Interviewer: A tyrosine sits on a helix of our target, a glycosyltransferase 2-like domain-containing protein, in a site made mostly of helices and loops.

The target sequence is: MNFIVGIPYVNRPDLLQRAVDSIKPYWPNTVIIDNSEQQELRNHDISSKVEVFIPPVPLTFTQSMNFIIKKAKENNCDVWMFMHSDAEALPGVADAFLETIKKIQNEGRKWGVIYTYYDTLAAYNMNAQKELGEFDTIFRDYHSDVDYYHRMDILGYERINTEFGDKIIHQNGGSNSINSDPKRLQLTQATFSLYAQYYQTKWGGPGGKEKYKTPFNQ

The starting design, a 70-residue minibinder, is: MEEIYQEILKQYKAMKKATPEEKEIGLGIDVDKLLKVLKQWIDVQIEENKDNPELVKEFKKLKKKVEKLL

Modelled complex:
Amino acid sequence: MNFIVGIPYVNRPDLLQRAVDSIKPYWPNTVIIDNSEQQELRNHDISSKVEVFIPPVPLTFTQSMNFIIKKAKENNCDVWMFMHSDAEALPGVADAFLETIKKIQNEGRKWGVIYTYYDTLAAYNMNAQKELGEFDTIFRDYHSDVDYYHRMDILGYERINTEFGDKIIHQNGGSNSINSDPKRLQLTQATFSLYAQYYQTKWGGPGGKEKYKTPFNQ
Amino acid sequence: MEEIYQEILKQYKAMKKATPEEKEIGLGIDVDKLLKVLKQWIDVQIEENKDNPELVKEFKKLKKKVEKLL
């Protein structure tokens, strides 16, 4: 099975180091996308472990997902994977999760995404990608995932939960840390209703109450 | 409000300066569509806040900035 792992990074290189160290079996297949404002990972020691890509401008979350899909296509991958830069897999989980993905793929199921603790580490089926298309880059961050998963649901692609939901540590998101960057939090809060309105226009309702089966009921 | 405009302006400038190779690495935002979505949101905000003249004034200023980029 050919795969790629993408890790979008904006800050907290200490947490990134733990994330990368926790997925050592994936290192030959891993790319970090340095979306920090100052290109902090230029010449960083982590580049000795995994590939680091420094875009000319920081990518949004949604653009980063589409970058990983593009790399997966270029490398003829069967699966593309996403990991949060502040997640940490428990020992043995990286290998076990990869084996679970291989088992599900060999079963010939119509699957779109395989989760651990939701998308803190997740795998996506390249066989579904052509029909699903790309993430909608009008979304910067929030609603981007809900939009993509709603398309999976409409097209009948499974979203599979695994036994690994309690096997990933989410360092900042565990109990205290959704708000670790006040500037980014302020932008997210200011733009929330903008993207919520776009989502509701696109799908005829908020997440879980969508009315349309095609974008904009068209 | 200024934060939203500056973020969209940042993406607009990046797309205008991007090489074909940079556009292929995931900079594929339809900036004209994004500006139209923002303008539609502003129109909703003006109507929802019509009883607050100071806030309506701010949204109208933001709308004019957005229209200059369209």

What kind of evidence do we have?

Designer: Every structure and every effect on binding is a computed estimate, presumably reasonable but not measured. That tyrosine is the target's Tyr198, and the binder's third helix lies against it.

Interviewer: Take G26K/G28Y/K33I. Binder Gly26 and Gly28 make backbone hydrogen bonds to target Gln63 and Thr137, respectively. Binder Lys33 rests against target Ile138 and Tyr198, hydrogen-bonding to the latter. Briefly, what happens to binding?

Designer: The mutant is predicted to impair it, so the starting design stays. Ile33 keeps Ile138 but loses Tyr198, Lys26 loses the Gln63 bond, and Tyr28 keeps its bond. Binder Ile25 also leaves target Phe53 and Phe67. Any of these losses could contribute.

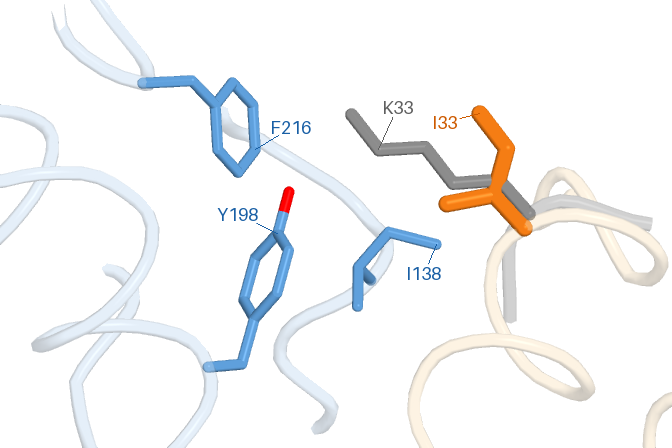
K33I with target Ile138, Tyr198 and Phe216, showing the old side chain in gray, the new in orange and target residues in blue. Here and below, any dashes link polar atoms that lie close in one sampled model; the text counts only contacts that most of the models share.

Interviewer: In Q11E/L27N/W41A, binder Gln11 only grazes the target and Leu27 touches target Leu59. Binder Trp41 lies against target Ser193, Leu194 and Gln197, hydrogen-bonding to the serine. Stronger binder, weaker binder or no change?

Designer: A far weaker binder in the prediction, with no reliable placement on the target. Losing the broad tryptophan ring is a plausible cause, though three replacements come together.

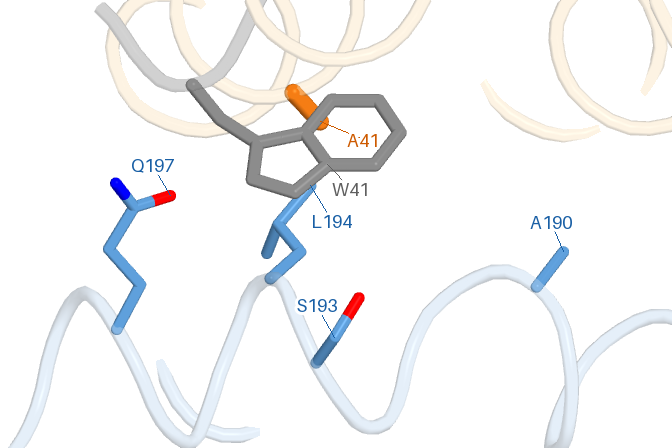
W41A with target Ala190, Ser193, Leu194 and Gln197.

Interviewer: Suppose W41V alone replaces that third-helix ring over target Ser193, Leu194 and Gln197. What happens?

Designer: Predicted binding weakens sharply, again without a dependable pose. This isolates position 41. Valine is hydrophobic too, so the ring's reach, and perhaps its hydrogen bond, seem to matter.

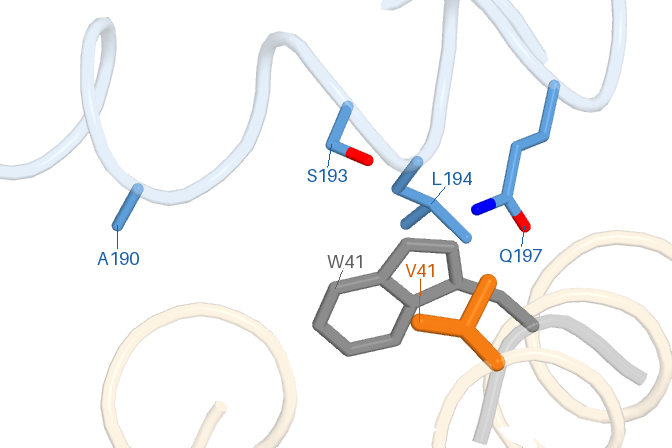
W41V with target Ala190, Ser193, Leu194 and Gln197.

Interviewer: G28I/I29V/Q45R changes the binder loop, where Gly28 bonds to target Thr137 and Ile29 touches target Gln63, plus binder Gln45, which skims target Ser193. And binding?

Designer: Essentially no predicted effect, so the starting design remains the running best. Ile28 keeps the backbone bond, Val29 shifts to Thr137, and Arg45 hydrogen-bonds to target Gln197. Some hydrophobic packing disappears elsewhere, so gains and losses may cancel.

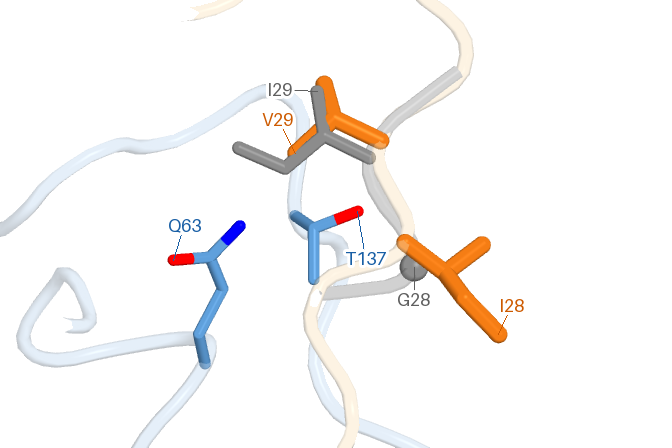
G28I/I29V with target Gln63 and Thr137.

Interviewer: In I4L/M15E/G26L, binder Ile4 on the first helix meets target Ala190 and Thr191, binder Met15 has no lasting contact, and Gly26 has its backbone bond to target Gln63. Stronger, weaker or unchanged?

Designer: Stronger, as modelled, and this becomes the running best. Leu4 keeps both partners and adds target Leu194, Leu26 keeps the backbone bond, and Glu15 finds no steady partner. Fuller coverage of the target helix may outweigh packing lost at binder Ile25 and Leu27, but no replacement can take sole credit.

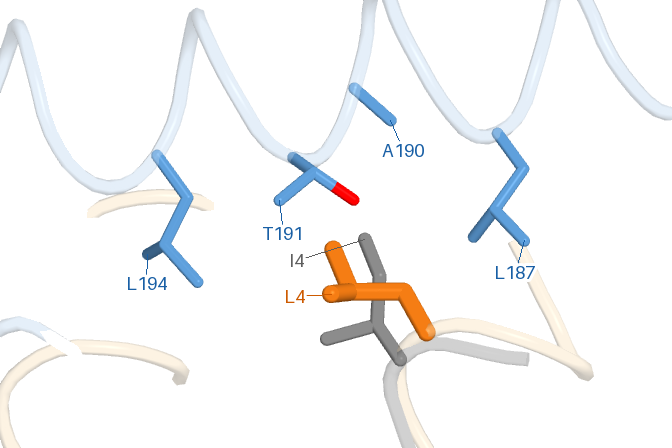
I4L with target Leu187, Ala190, Thr191 and Leu194.

Interviewer: Suppose we add E3R/L4K/K33G. Binder Glu3 leans on target Leu187, Leu4 covers that patch around target Ala190, and Lys33 holds target Ile138 and Tyr198.

Designer: Binding is expected to weaken greatly. Arg3 hardly reaches Leu187, and Gly33 loses Tyr198 and only brushes Ile138. Lys4 still meets target Ala190 and Leu194, but a charge probably suits those nonpolar side chains poorly.

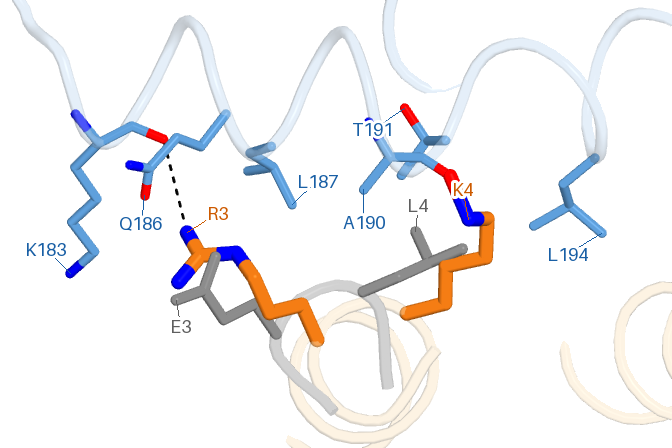
E3R/L4K with target Lys183, Leu187, Ala190 and Leu194.

Interviewer: Binder Val37, on the third helix, sits against target Ile138 and Tyr198. Briefly, V37W and binding?

Designer: It impairs predicted binding severely. Trp37 reaches target Gln197, Tyr198 and Thr201, but binder Leu4 loses target Leu194 and binder Val44 loses Gln197. The bulky ring may wedge its neighbours away from the surface.

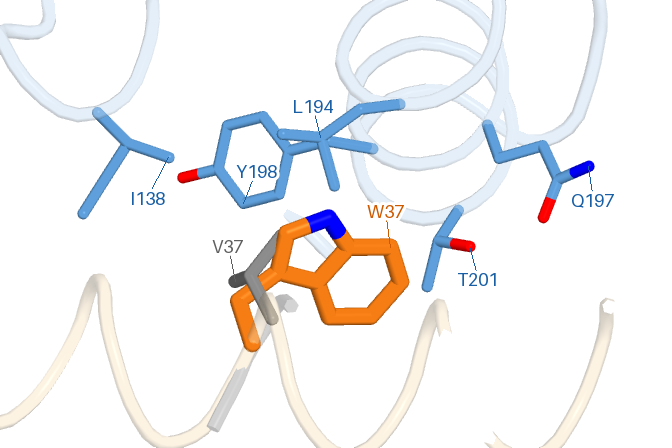
V37W with target Ile138, Gln197, Tyr198 and Thr201.

Interviewer: Sort E3V/K10Y/L34M into stronger, weaker or unchanged. Binder Glu3 touches target Leu187, Lys10 forms a salt bridge with target Glu37, and Leu34 contacts target Ile138.

Designer: A weaker binder, by prediction. Val3 and Met34 keep their partners, while Tyr10 trades the salt bridge for packing against target Val57 and Pro58. Binder Ile25 also loses target Pro56. The missing charge pair is one possible cause.

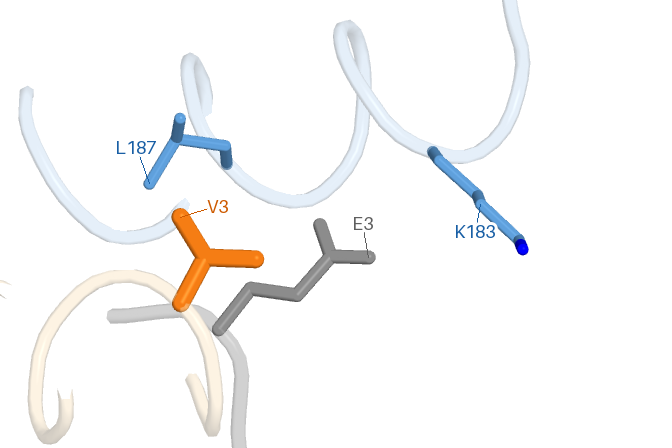
E3V with target Lys183 and Leu187.

Interviewer: What if L4N/L26W/K33L is introduced? Binder Leu4 covers target Ala190, Thr191 and Leu194, Leu26 bonds to target Gln63, and Lys33 engages target Ile138 and Tyr198.

Designer: Modelled binding falls a long way. Asn4 hydrogen-bonds to target Gln186 but leaves Thr191 and Leu194, and Leu33 loses Tyr198. Trp26 keeps its bond and meets target Pro56 and Val57, apparently without making up for those losses.

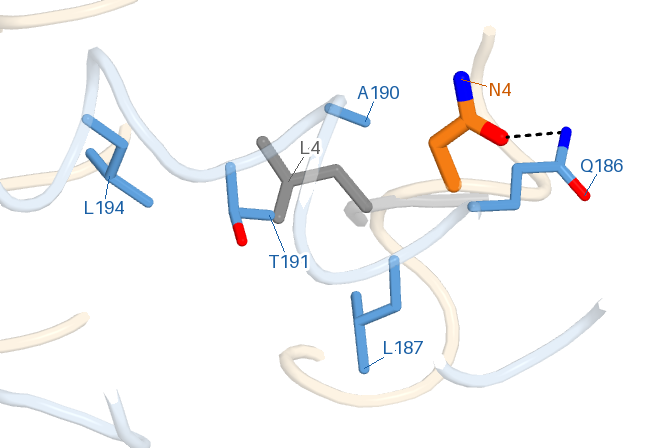
L4N with target Gln186, Ala190, Thr191 and Leu194.

Interviewer: V37A trims the binder valine beside target Ile138 and Tyr198. Its effect on binding?

Designer: A large predicted impairment. Ala37 only skims target Leu194 and Tyr198. Since tryptophan also fares badly, this spot seems to select for size, with alanine too small and tryptophan too large.

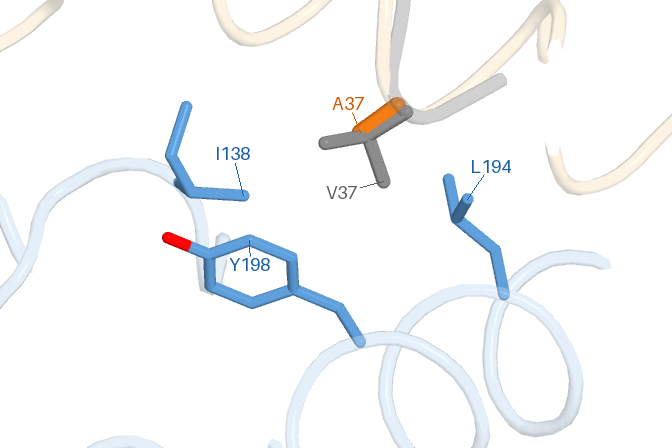
V37A with target Ile138, Leu194 and Tyr198.

Interviewer: Binder Ala14, on the first helix, touches Val57 in a target loop. Does A14N count as stronger, weaker or unchanged?

Designer: Stronger in the prediction, so it joins I4L/M15E/G26L in the running best. Asn14 touches the same Val57, and the contacts don't explain the gain.

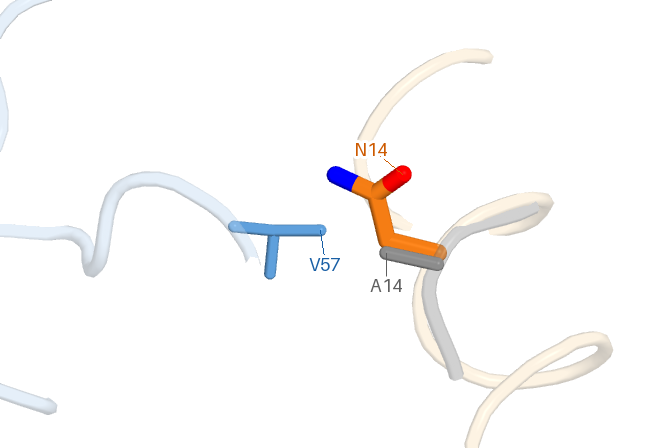
A14N with target Val57.

Interviewer: Suppose L4I/L26F/L34P goes in. Binder Leu26 now lies against target Phe53, Pro55 and Pro56. Leu4 still covers target Ala190, Thr191 and Leu194, and Leu34 meets target Ile138.

Designer: Expect much weaker binding. Ile4 moves to target Gln186, and Phe26 to target Val57 and Leu59. Pro34 keeps Ile138, but the hydrogen bonds to target Thr137 and Tyr198 disappear. Proline lacks a backbone amide hydrogen and may distort the third helix, though its effect isn't isolated.

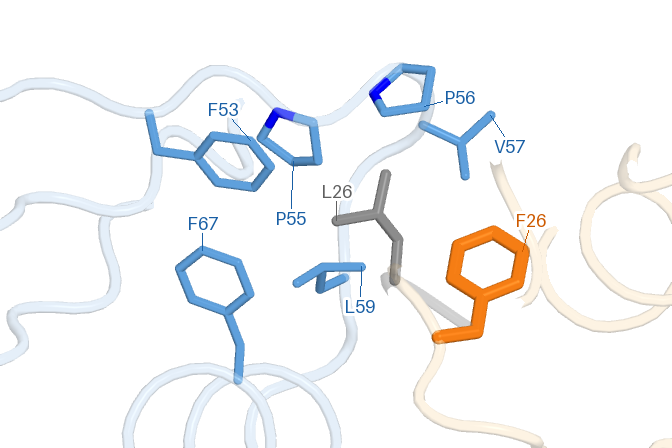
L26F with target Phe53, Pro55, Pro56, Val57 and Leu59.

Interviewer: L27W/K33Y/W41Q replaces binder Leu27, now only grazing target Val57 and Gln63, Lys33 at target Ile138 and Tyr198, and Trp41, spanning target Ala190, Ser193, Leu194 and Gln197. In brief?

Designer: It badly impairs computed binding, and no trustworthy pose emerges. Glutamine can hydrogen-bond but offers no broad ring. That fits the other Trp41 mutants, although the accompanying replacements may contribute.

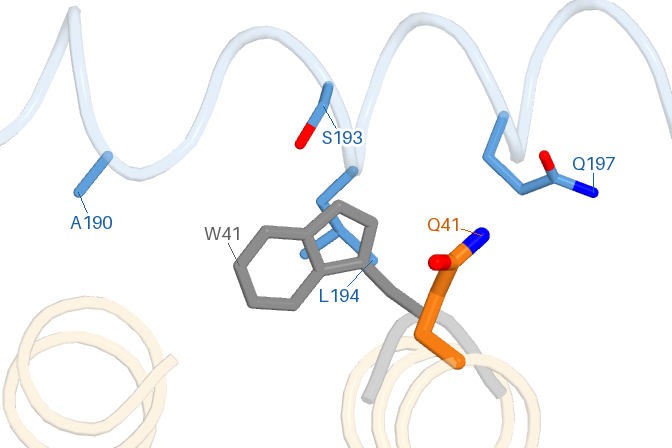
W41Q with target Ala190, Ser193, Leu194 and Gln197.

Interviewer: Binder Gln11 lightly brushes target Thr60, Arg140 and Tyr195. Where does Q11Y fall: stronger, weaker or unchanged?

Designer: Weaker, as predicted. Yet Tyr11 presses against Thr60 and Arg140 and hydrogen-bonds to the arginine, so the contacts don't account for the decline. Burying polar groups might cost more than it returns.

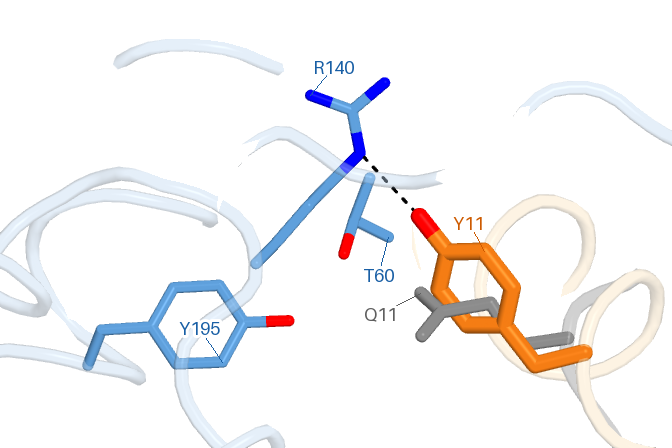
Q11Y with target Thr60, Arg140 and Tyr195.

Interviewer: Suppose G28Y comes alone, at the binder loop glycine whose backbone bonds to target Thr137. What happens?

Designer: Probably little change in predicted binding, and the running best keeps glycine. Tyr28 retains the bond and adds packing against target Asn66 and Thr137. A backbone bond needs no particular side chain, which may explain why it survives with both isoleucine and tyrosine.

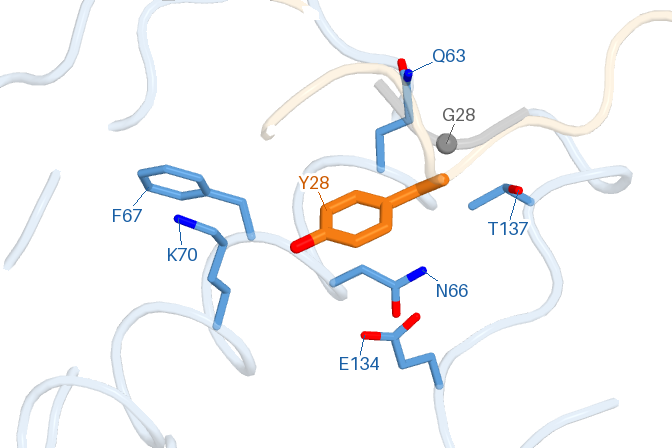
G28Y with target Gln63, Asn66 and Thr137.

Interviewer: In E22I/L34F/Q40M, binder Glu22 touches target Pro56, Leu34 touches target Ile138, and Gln40 has a backbone hydrogen bond with target Gln197. And binding?

Designer: Heavily impaired in the prediction, with no convincing placement. Phenylalanine might crowd the space by Ile138, but without a pose or separate replacements the cause stays uncertain.

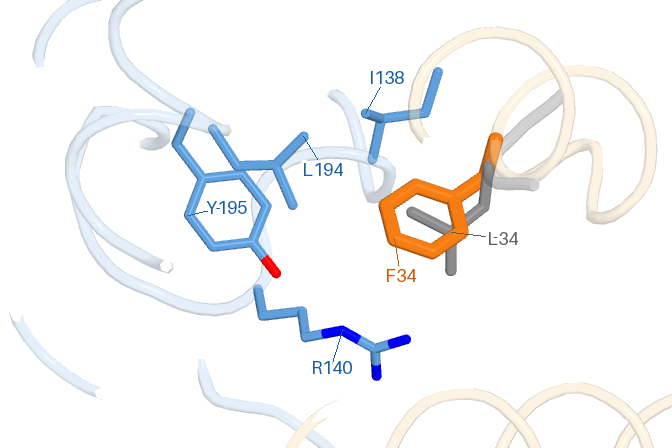
L34F with target Ile138, Arg140, Leu194 and Tyr195.

Interviewer: Which design is best overall?

Designer: The one carrying I4L/A14N/M15E/G26L. It is predicted to bind far better than the start, with a confidently modelled interface.

Its sequence is: MEELYQEILKQYKNEKKATPEEKEILLGIDVDKLLKVLKQWIDVQIEENKDNPELVKEFKKLKKKVEKLL

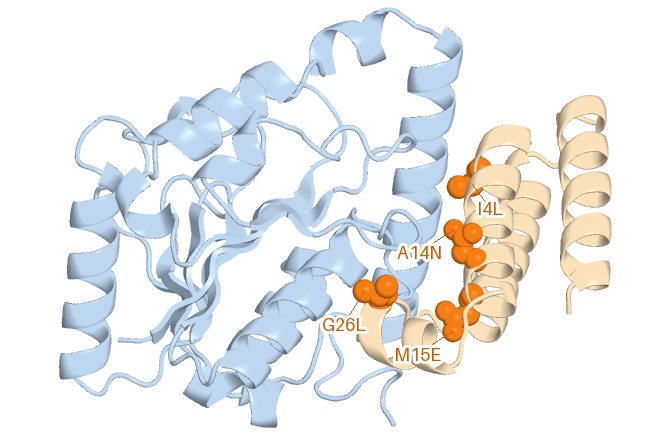
The whole final complex, with the target pale blue, the binder pale orange and the side chains of I4L/A14N/M15E/G26L as orange spheres.

Interviewer: So what does this target want from a binder?

Designer: The predictions favor well-fitted hydrophobic coverage of the target helix from Ala190 to Tyr198, along with target Ile138. The clearest evidence is for a broad tryptophan ring at binder position 41 and a compact valine at 37. Asparagine is favored over alanine at 14, for unclear reasons.

On the weaker evidence of combined replacements, they favor leucines at binder positions 4, 26 and 34, facing the target's Leu194, its Phe53 and neighbouring prolines, and its Ile138, respectively. They also favor binder lysines at 33, bonding to target Tyr198, and at 10, pairing with target Glu37. Binder position 28 accepts larger side chains while keeping its backbone bond to target Thr137.

In the binder, the predictions argue against shrinking Trp41, making Val37 much larger or smaller, and putting tyrosine at 11. More tentatively, they discourage polar or charged residues at 4, proline or an aromatic ring at 34, and giving up Lys33.